The target is a DUF4411 family protein from Eubacteriales, possibly a single domain of it. Its site is a largely helical surface, with a hydrophobic stretch next to a cluster of charged side chains. The binder is a 64-residue minibinder that meets it with two helices and their connecting loop.

Target sequence: MNIYVFDANVFMDLFGYYYESRFPTLWERFYHGVDIGQITSVREVKHEIDGHYKKDRRINQWARKNSKIFSIPSEEEMLFVQEIFKIEHFQAIISNKNRLEGKPVADPFIIAKAKIINGTVVTNEANRPNGVKIPNICEYFKVKCIDLEKFMEVENWSF

Starting binder sequence: MSEEEKEEIEEMRELVISDQPEIKPLIKKVIEKYNDEPIKEFLLSRLKQWKKDLDEEERELDQL

In silico complex, binder last:
């Protein structure tokens, strides 16, 4: 079974584009994937989702009920986050966070989880001006990284 | 409150609490093991925020 570590933007795009009443089969597949551990994430992604919306949306209700898939990093994951930051170019992630205190910085934890569990990162991250995007870091550390469209293709999501 | 609502609340509580690692030992490990001050500060900040959020989630479930 493939295991996928979802970035916040993937959850947001799914919940934002695919109304549950119009895409019931998609949501059955999604909820099943979460239930069997195929779709997972990290705590910082939930922090980002929780802070993104002013009103309690369906995504917030779902994330609260499924809080356990948003894991705290293991010791091995924490050590790998350190390996990411040993690469000076990738330390730009921290510099941006210092200017934007309180803003979520999920990237290193998403990548570390995928590395340790031998999973695949799923992200719709479009543009990173400084070249420290999730795909760049994944490529450097040989962590599989795909977008939502490719995830649907690989898992045969065709509704 | 219906029995179905009570069951759902207990299910949410179990999901929030049961799989979380002990954050206190992780904080101690970061303090002892990480020498790079910006990275150490970043990791401690996240761990403390996650602990705060998890404690709040537990309190909210206890109030239902």

All structures and effects on binding here are computed, not measured. Each design is compared with the working design, the best so far, and every swap is in the binder.

## Along helix 2

Would L43I+D53N+E57Q change how the binder binds? Yes, it is predicted to bind far more weakly, with no reliable pose. In the starting design, L43 rests on target M78 and F109, D53 hydrogen-bonds to target H47, and E57 forms salt bridges with target R43 and K46. Neutral glutamine cannot keep those bridges, and isoleucine branches closer to the backbone than leucine. Either could contribute.

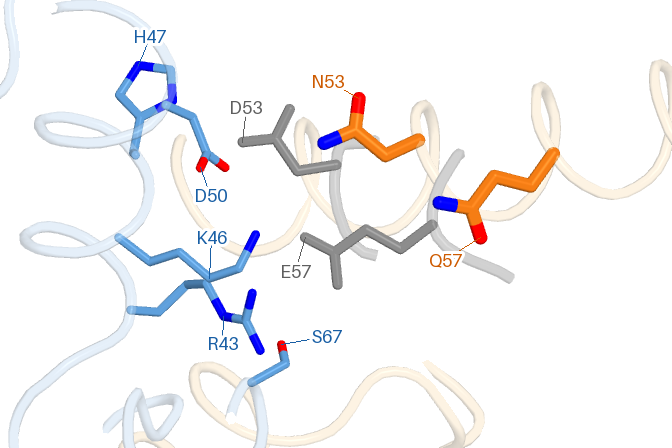
E57Q and D53N laid onto the earlier pose near target R43, K46 and H47, with old side chains gray, new ones orange and target residues blue. Each close-up shows one of several predicted models, with close polar atoms joined by dashes; only those that persist from model to model count as bonds in the text.

## Positions 8 and 43

Would the binder bind better or worse after E8R+L43S? Much worse, by prediction, and its placement becomes uncertain. Binder E8 pairs with target K65, so arginine replaces an attraction with a likely repulsion. Small, polar serine is also a poor substitute for leucine against target M78 and F109.

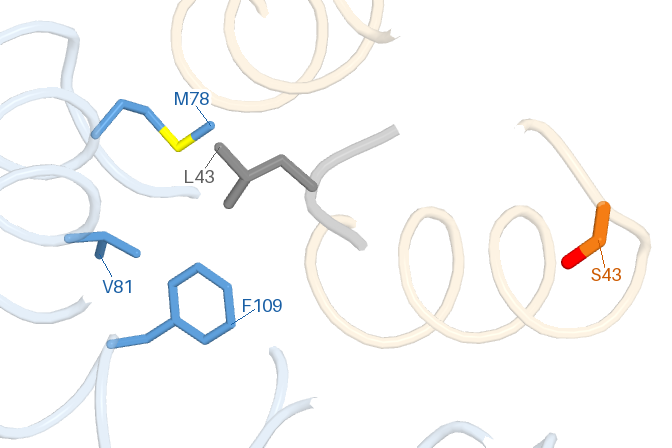
L43S laid onto the earlier pose beside target M78, V81 and F109.

## The loop and position 50

What does Y34A+W50R do to binding? It is predicted to impair it severely, leaving no convincing complex. Binder Y34 lies against target Q82 and hydrogen-bonds to the backbone of M78 and L79. Binder W50 contacts target R43, E44, I72, P73 and F109, with a hydrogen bond to E44. Both rings disappear, and arginine brings a positive charge close to target R43.

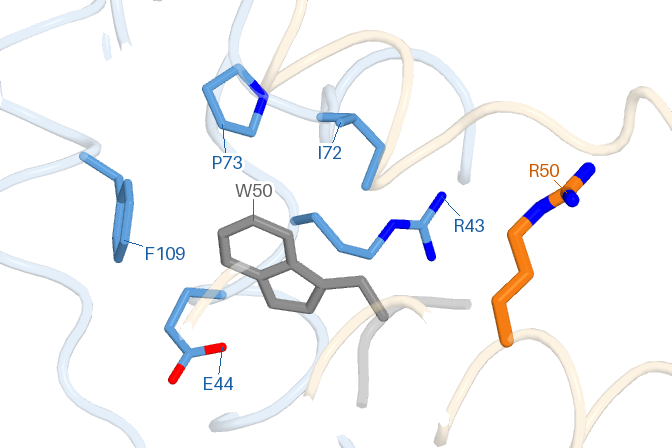
W50R laid onto the earlier pose among target R43, E44, I72, P73 and F109.

## Positions 34 and 50

How does Y34F+W50R affect complex formation? It is predicted to be strongly disfavoured, again without a dependable pose. Phenylalanine keeps the loop's ring and drops only the hydroxyl, yet this does not rescue the design. Suspicion falls on the shared W50R, though it is not tested alone.

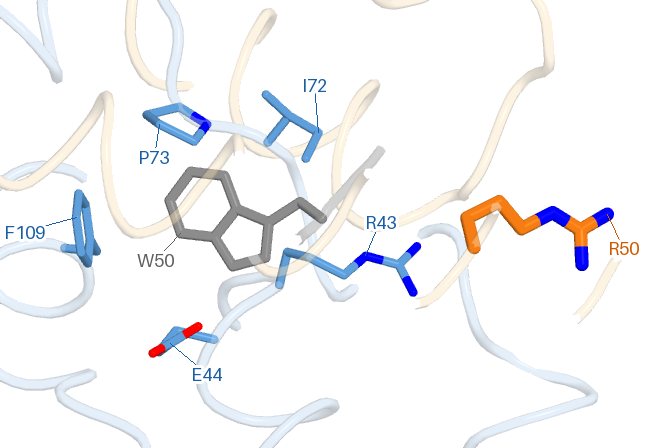
W50R overlaid on the earlier pose, with target R43, E44 and F109.

## Positions 16 and 57

Is V16K+E57R worth making? Probably not; predicted binding falls steeply and no pose is trustworthy. Binder V16 only grazes target R64 and S67, while E57 pairs with target R43 and K46 and hydrogen-bonds to S67. Both swaps put positive charge beside basic target residues, so repulsion is a plausible cause.

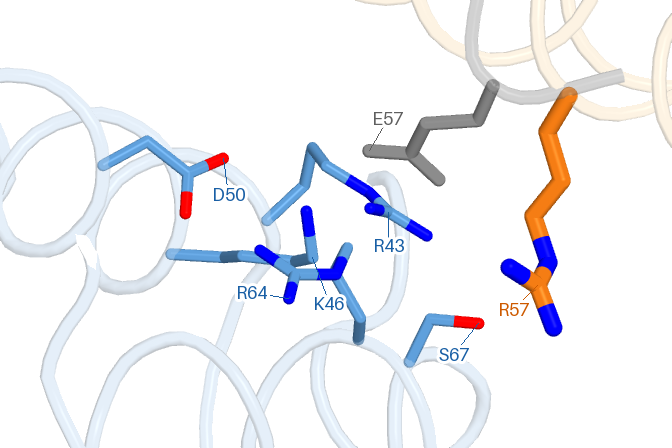
E57R near target R43, K46, D50, R64 and S67.

## Positions 12 and 54

Is M12F+L54I a stronger binder than the working design? No, it is predicted to be about equivalent. Binder M12 lies against target K65, whereas F12 meets target M1 and I3. I54 keeps leucine's contact with target R43 but loses I72, and binder E57 loses its hydrogen bond to target S67. These contacts may be minor, or the changes may offset each other. The starting binder remains the working design.

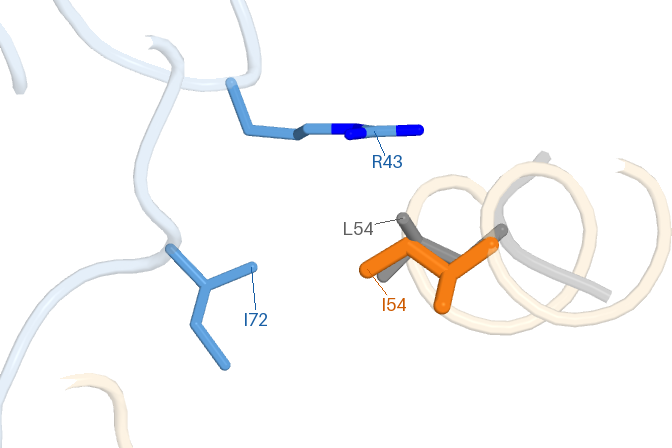
L54I beside target R43 and I72.

## Positions 16, 26 and 50

Would V16T+L26K+W50R alter binding? Yes, it is expected to be far weaker, and the binder cannot be placed with confidence. Binder V16 and L26 touch the target only lightly, L26 near target I72, P73 and E75. Losing the broad contact of W50 is the likeliest explanation, although lysine at 26 could also disturb the binder's own packing.

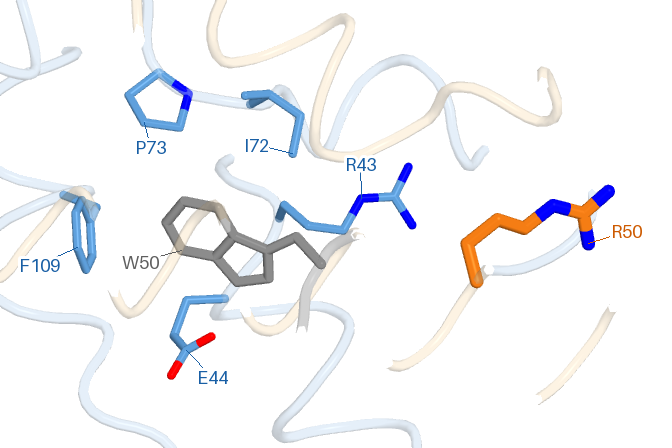
W50R superimposed on the earlier pose, with target I72, P73 and F109.

## Positions 16, 21 and 50

Is binding better or worse after V16W+P21E+W50M? Worse, according to the prediction, and the binder sits differently. W16 reaches target D50, but E21 has no lasting contact where proline rested on target I72. M50 lies against target H47, away from the tryptophan's partners. A flexible methionine may be unable to hold the pose as the broad ring does.

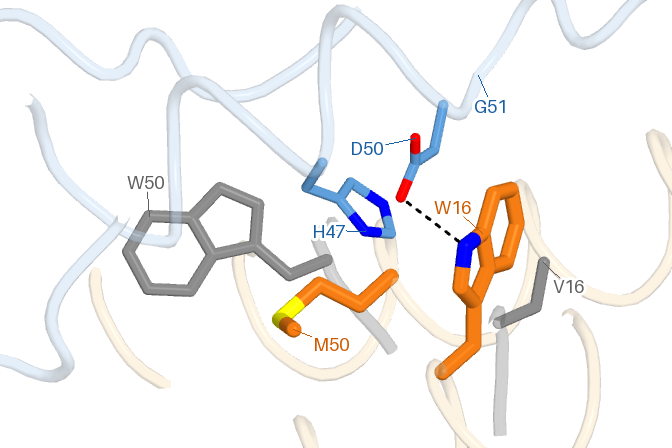
W50M and V16W near target H47, D50 and G51, with the old binder laid onto the new pose.

## Positions 42 and 46

What is the effect of F42L+R46Y? Predicted binding is badly impaired, with no credible pose. Binder F42 fits against target F85, I94, V105, P108 and F109, a hydrophobic patch that leucine may fill poorly. Binder R46 rests on target F109 and forms a salt bridge with E44, which tyrosine cannot reproduce.

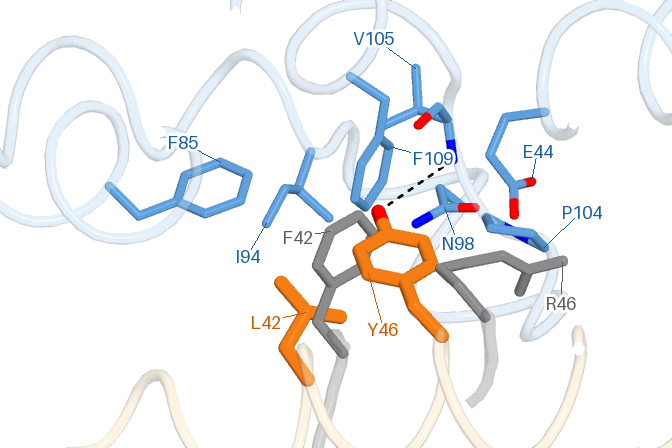
F42L and R46Y with target E44, F85, I94, V105 and F109.

## Positions 49 and 53

What happens to complex formation with Q49L+D53N? It is predicted to be essentially unaffected, and the working design stays. L49 leans on target H47 as glutamine does, while N53 only brushes it, losing the aspartate's hydrogen bond. That bond seems dispensable here, suggesting that D53N is not the main problem in L43I+D53N+E57Q.

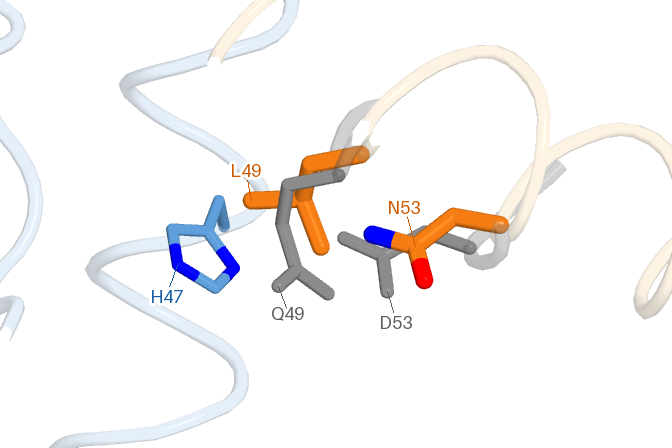
Q49L and D53N beside target H47.

## Along helix 1

Is L15W+D19N worthwhile? Probably, yes: a gain in binding is predicted. Binder L15 contacts only target K68, while W15 spreads across R43, S67 and K68. An indole ring suits the long, partly nonpolar side chains of arginine and lysine, which may explain the gain. Position 19 shifts its faint contact from target K68 to I72, and binder L54 leaves target R43 and I72. Both swaps enter the working design.

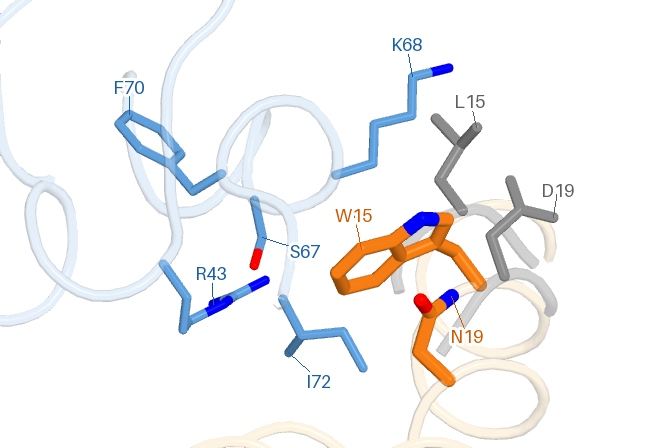
L15W and D19N near target R43, S67, K68 and I72, with the old binder laid onto the new pose.

## Positions 42 and 53

Does F42L+D53L bind more strongly than the working design? No, far more weakly by prediction, with no secure placement. The ring at 42 leaves the hydrophobic patch around target F85, and leucine at 53 cannot hydrogen-bond to target H47. Since losing that bond is tolerated with asparagine, the recurring F42L looks the likelier cause, though leucine at 53 may carry its own cost.

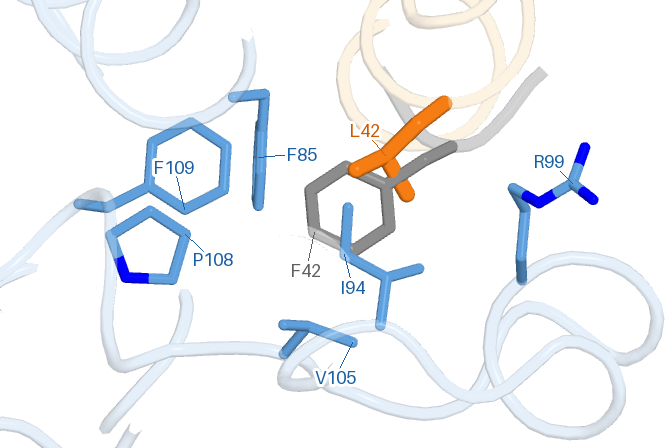
F42L among target F85, I94, V105, P108 and F109.

## Positions 34 and 46

Would Y34F+R46K make any difference to binding? No, essentially none is predicted, and neither swap is kept from this design. K46 preserves the salt bridge with target E44 and the contact with F109. F34 rests on target M78, L79 and Q82, where tyrosine now contacts just Q82, and binder L47 gains target M78. A positive charge and a ring appear sufficient at these positions.

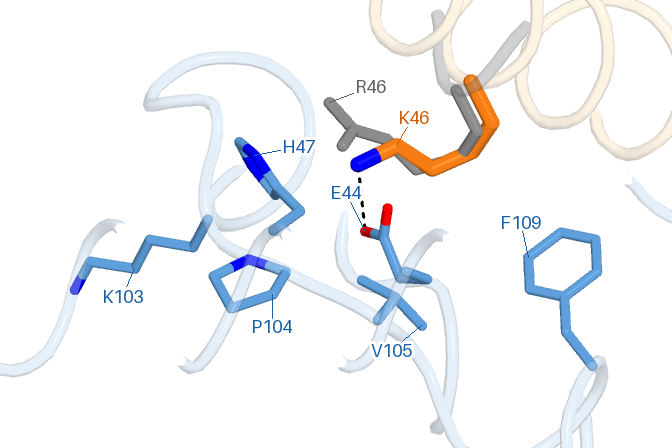
R46K near target E44, P104 and F109.

## Positions 38 and 51

Would binding be better or worse with P38F+K51L? Better, the prediction says. Binder P38 scarcely reaches target I94, whereas F38 settles against it, plausibly extending the hydrophobic interface. Position 51 has no persistent target contact before or after, so any effect there is probably indirect. Binder L47 also gains contact with target M78. Both swaps are carried forward.

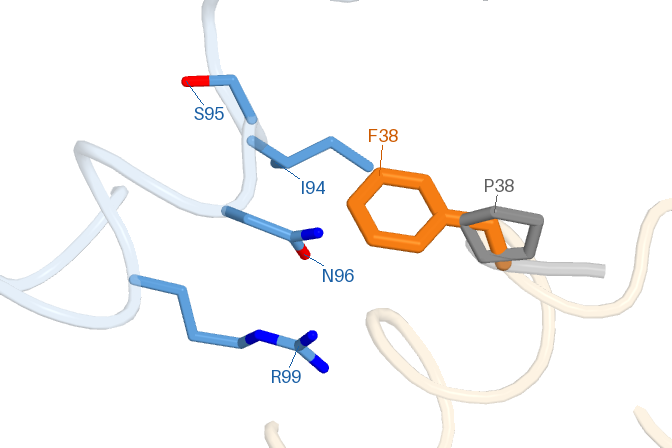
P38F near target I94, S95, N96 and R99.

## Positions 29, 34 and 42

What does K29F+Y34F+F42M do to binding? It is predicted to enhance it, and all three swaps join the working design. F29 gives up lysine's salt bridge with target E75 but covers E75, M78 and L79. F34 trades a hydrogen bond to the backbone of target M78 for packing on M78 and L79, keeping Q82. M42 retains only target F85 and F109 from phenylalanine's patch.

Elsewhere, binder V30 gains target M78 and binder R46 gains target P104, while binder F38 loses target I94 and binder L47 loses target M78. Fuller burial of target M78 and L79 may outweigh the losses, but no single swap can be credited.

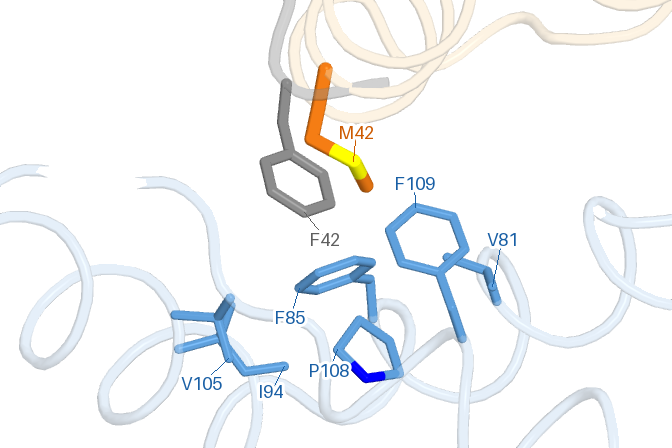
F42M among target F85, I94, V105, P108 and F109.

## Positions 39, 46 and 50

How does complex formation fare with I39A+R46Q+W50R? It is predicted to be heavily disfavoured, and no reliable pose emerges. Alanine shortens the side chain lying on target Q82 and F85, glutamine removes the salt bridge with target E44, and arginine replaces the central tryptophan. The loss could come from any combination of these.

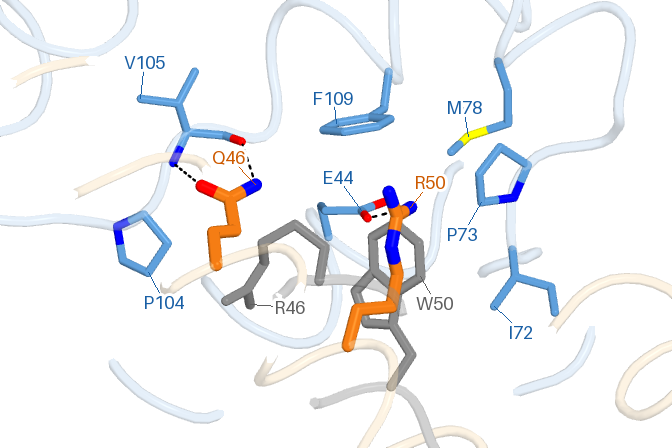
W50R and R46Q near target E44, I72, P73, P104 and F109.

## What this target wants

The best design overall carries L15W+D19N+K29F+Y34F+P38F+F42M+K51L. It is predicted to bind far better than the starting binder, with a confidently modelled interface.

Final binder sequence: MSEEEKEEIEEMREWVISNQPEIKPLIKFVIEKFNDEFIKEMLLSRLKQWLKDLDEEERELDQL

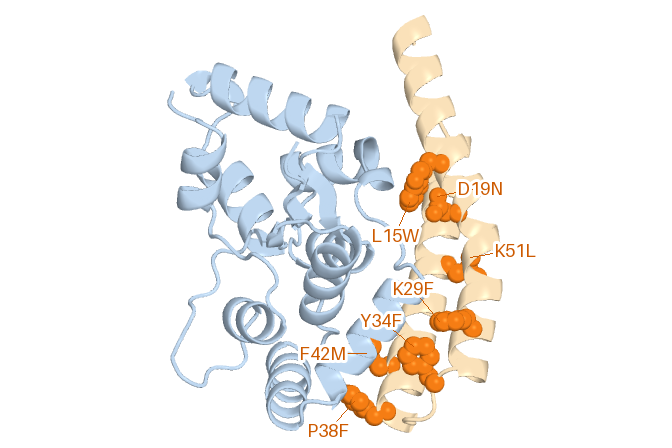
The final complex, with the target pale blue, the binder pale orange and side chains that differ from the start as orange spheres.

The predictions favor broad hydrophobic cover of target M78, L79, F85 and F109, supplied by binder F29, V30, F34, F38, I39, M42 and L43. Position 42 accepts phenylalanine or methionine, and position 34 tyrosine or phenylalanine. They also favor tryptophans at 15 and 50, flanking target R43, with arginine or lysine at 46 for target E44 and glutamate at 57 for target R43 and K46. Binder positions 12, 49, 53 and 54 tolerate some change.

They argue against replacing W50, placing leucine at 42, changing L43, neutralizing 46 or 57, and pointing positive charges at the target's basic residues. Because every design combines swaps, these preferences for individual positions remain inferences.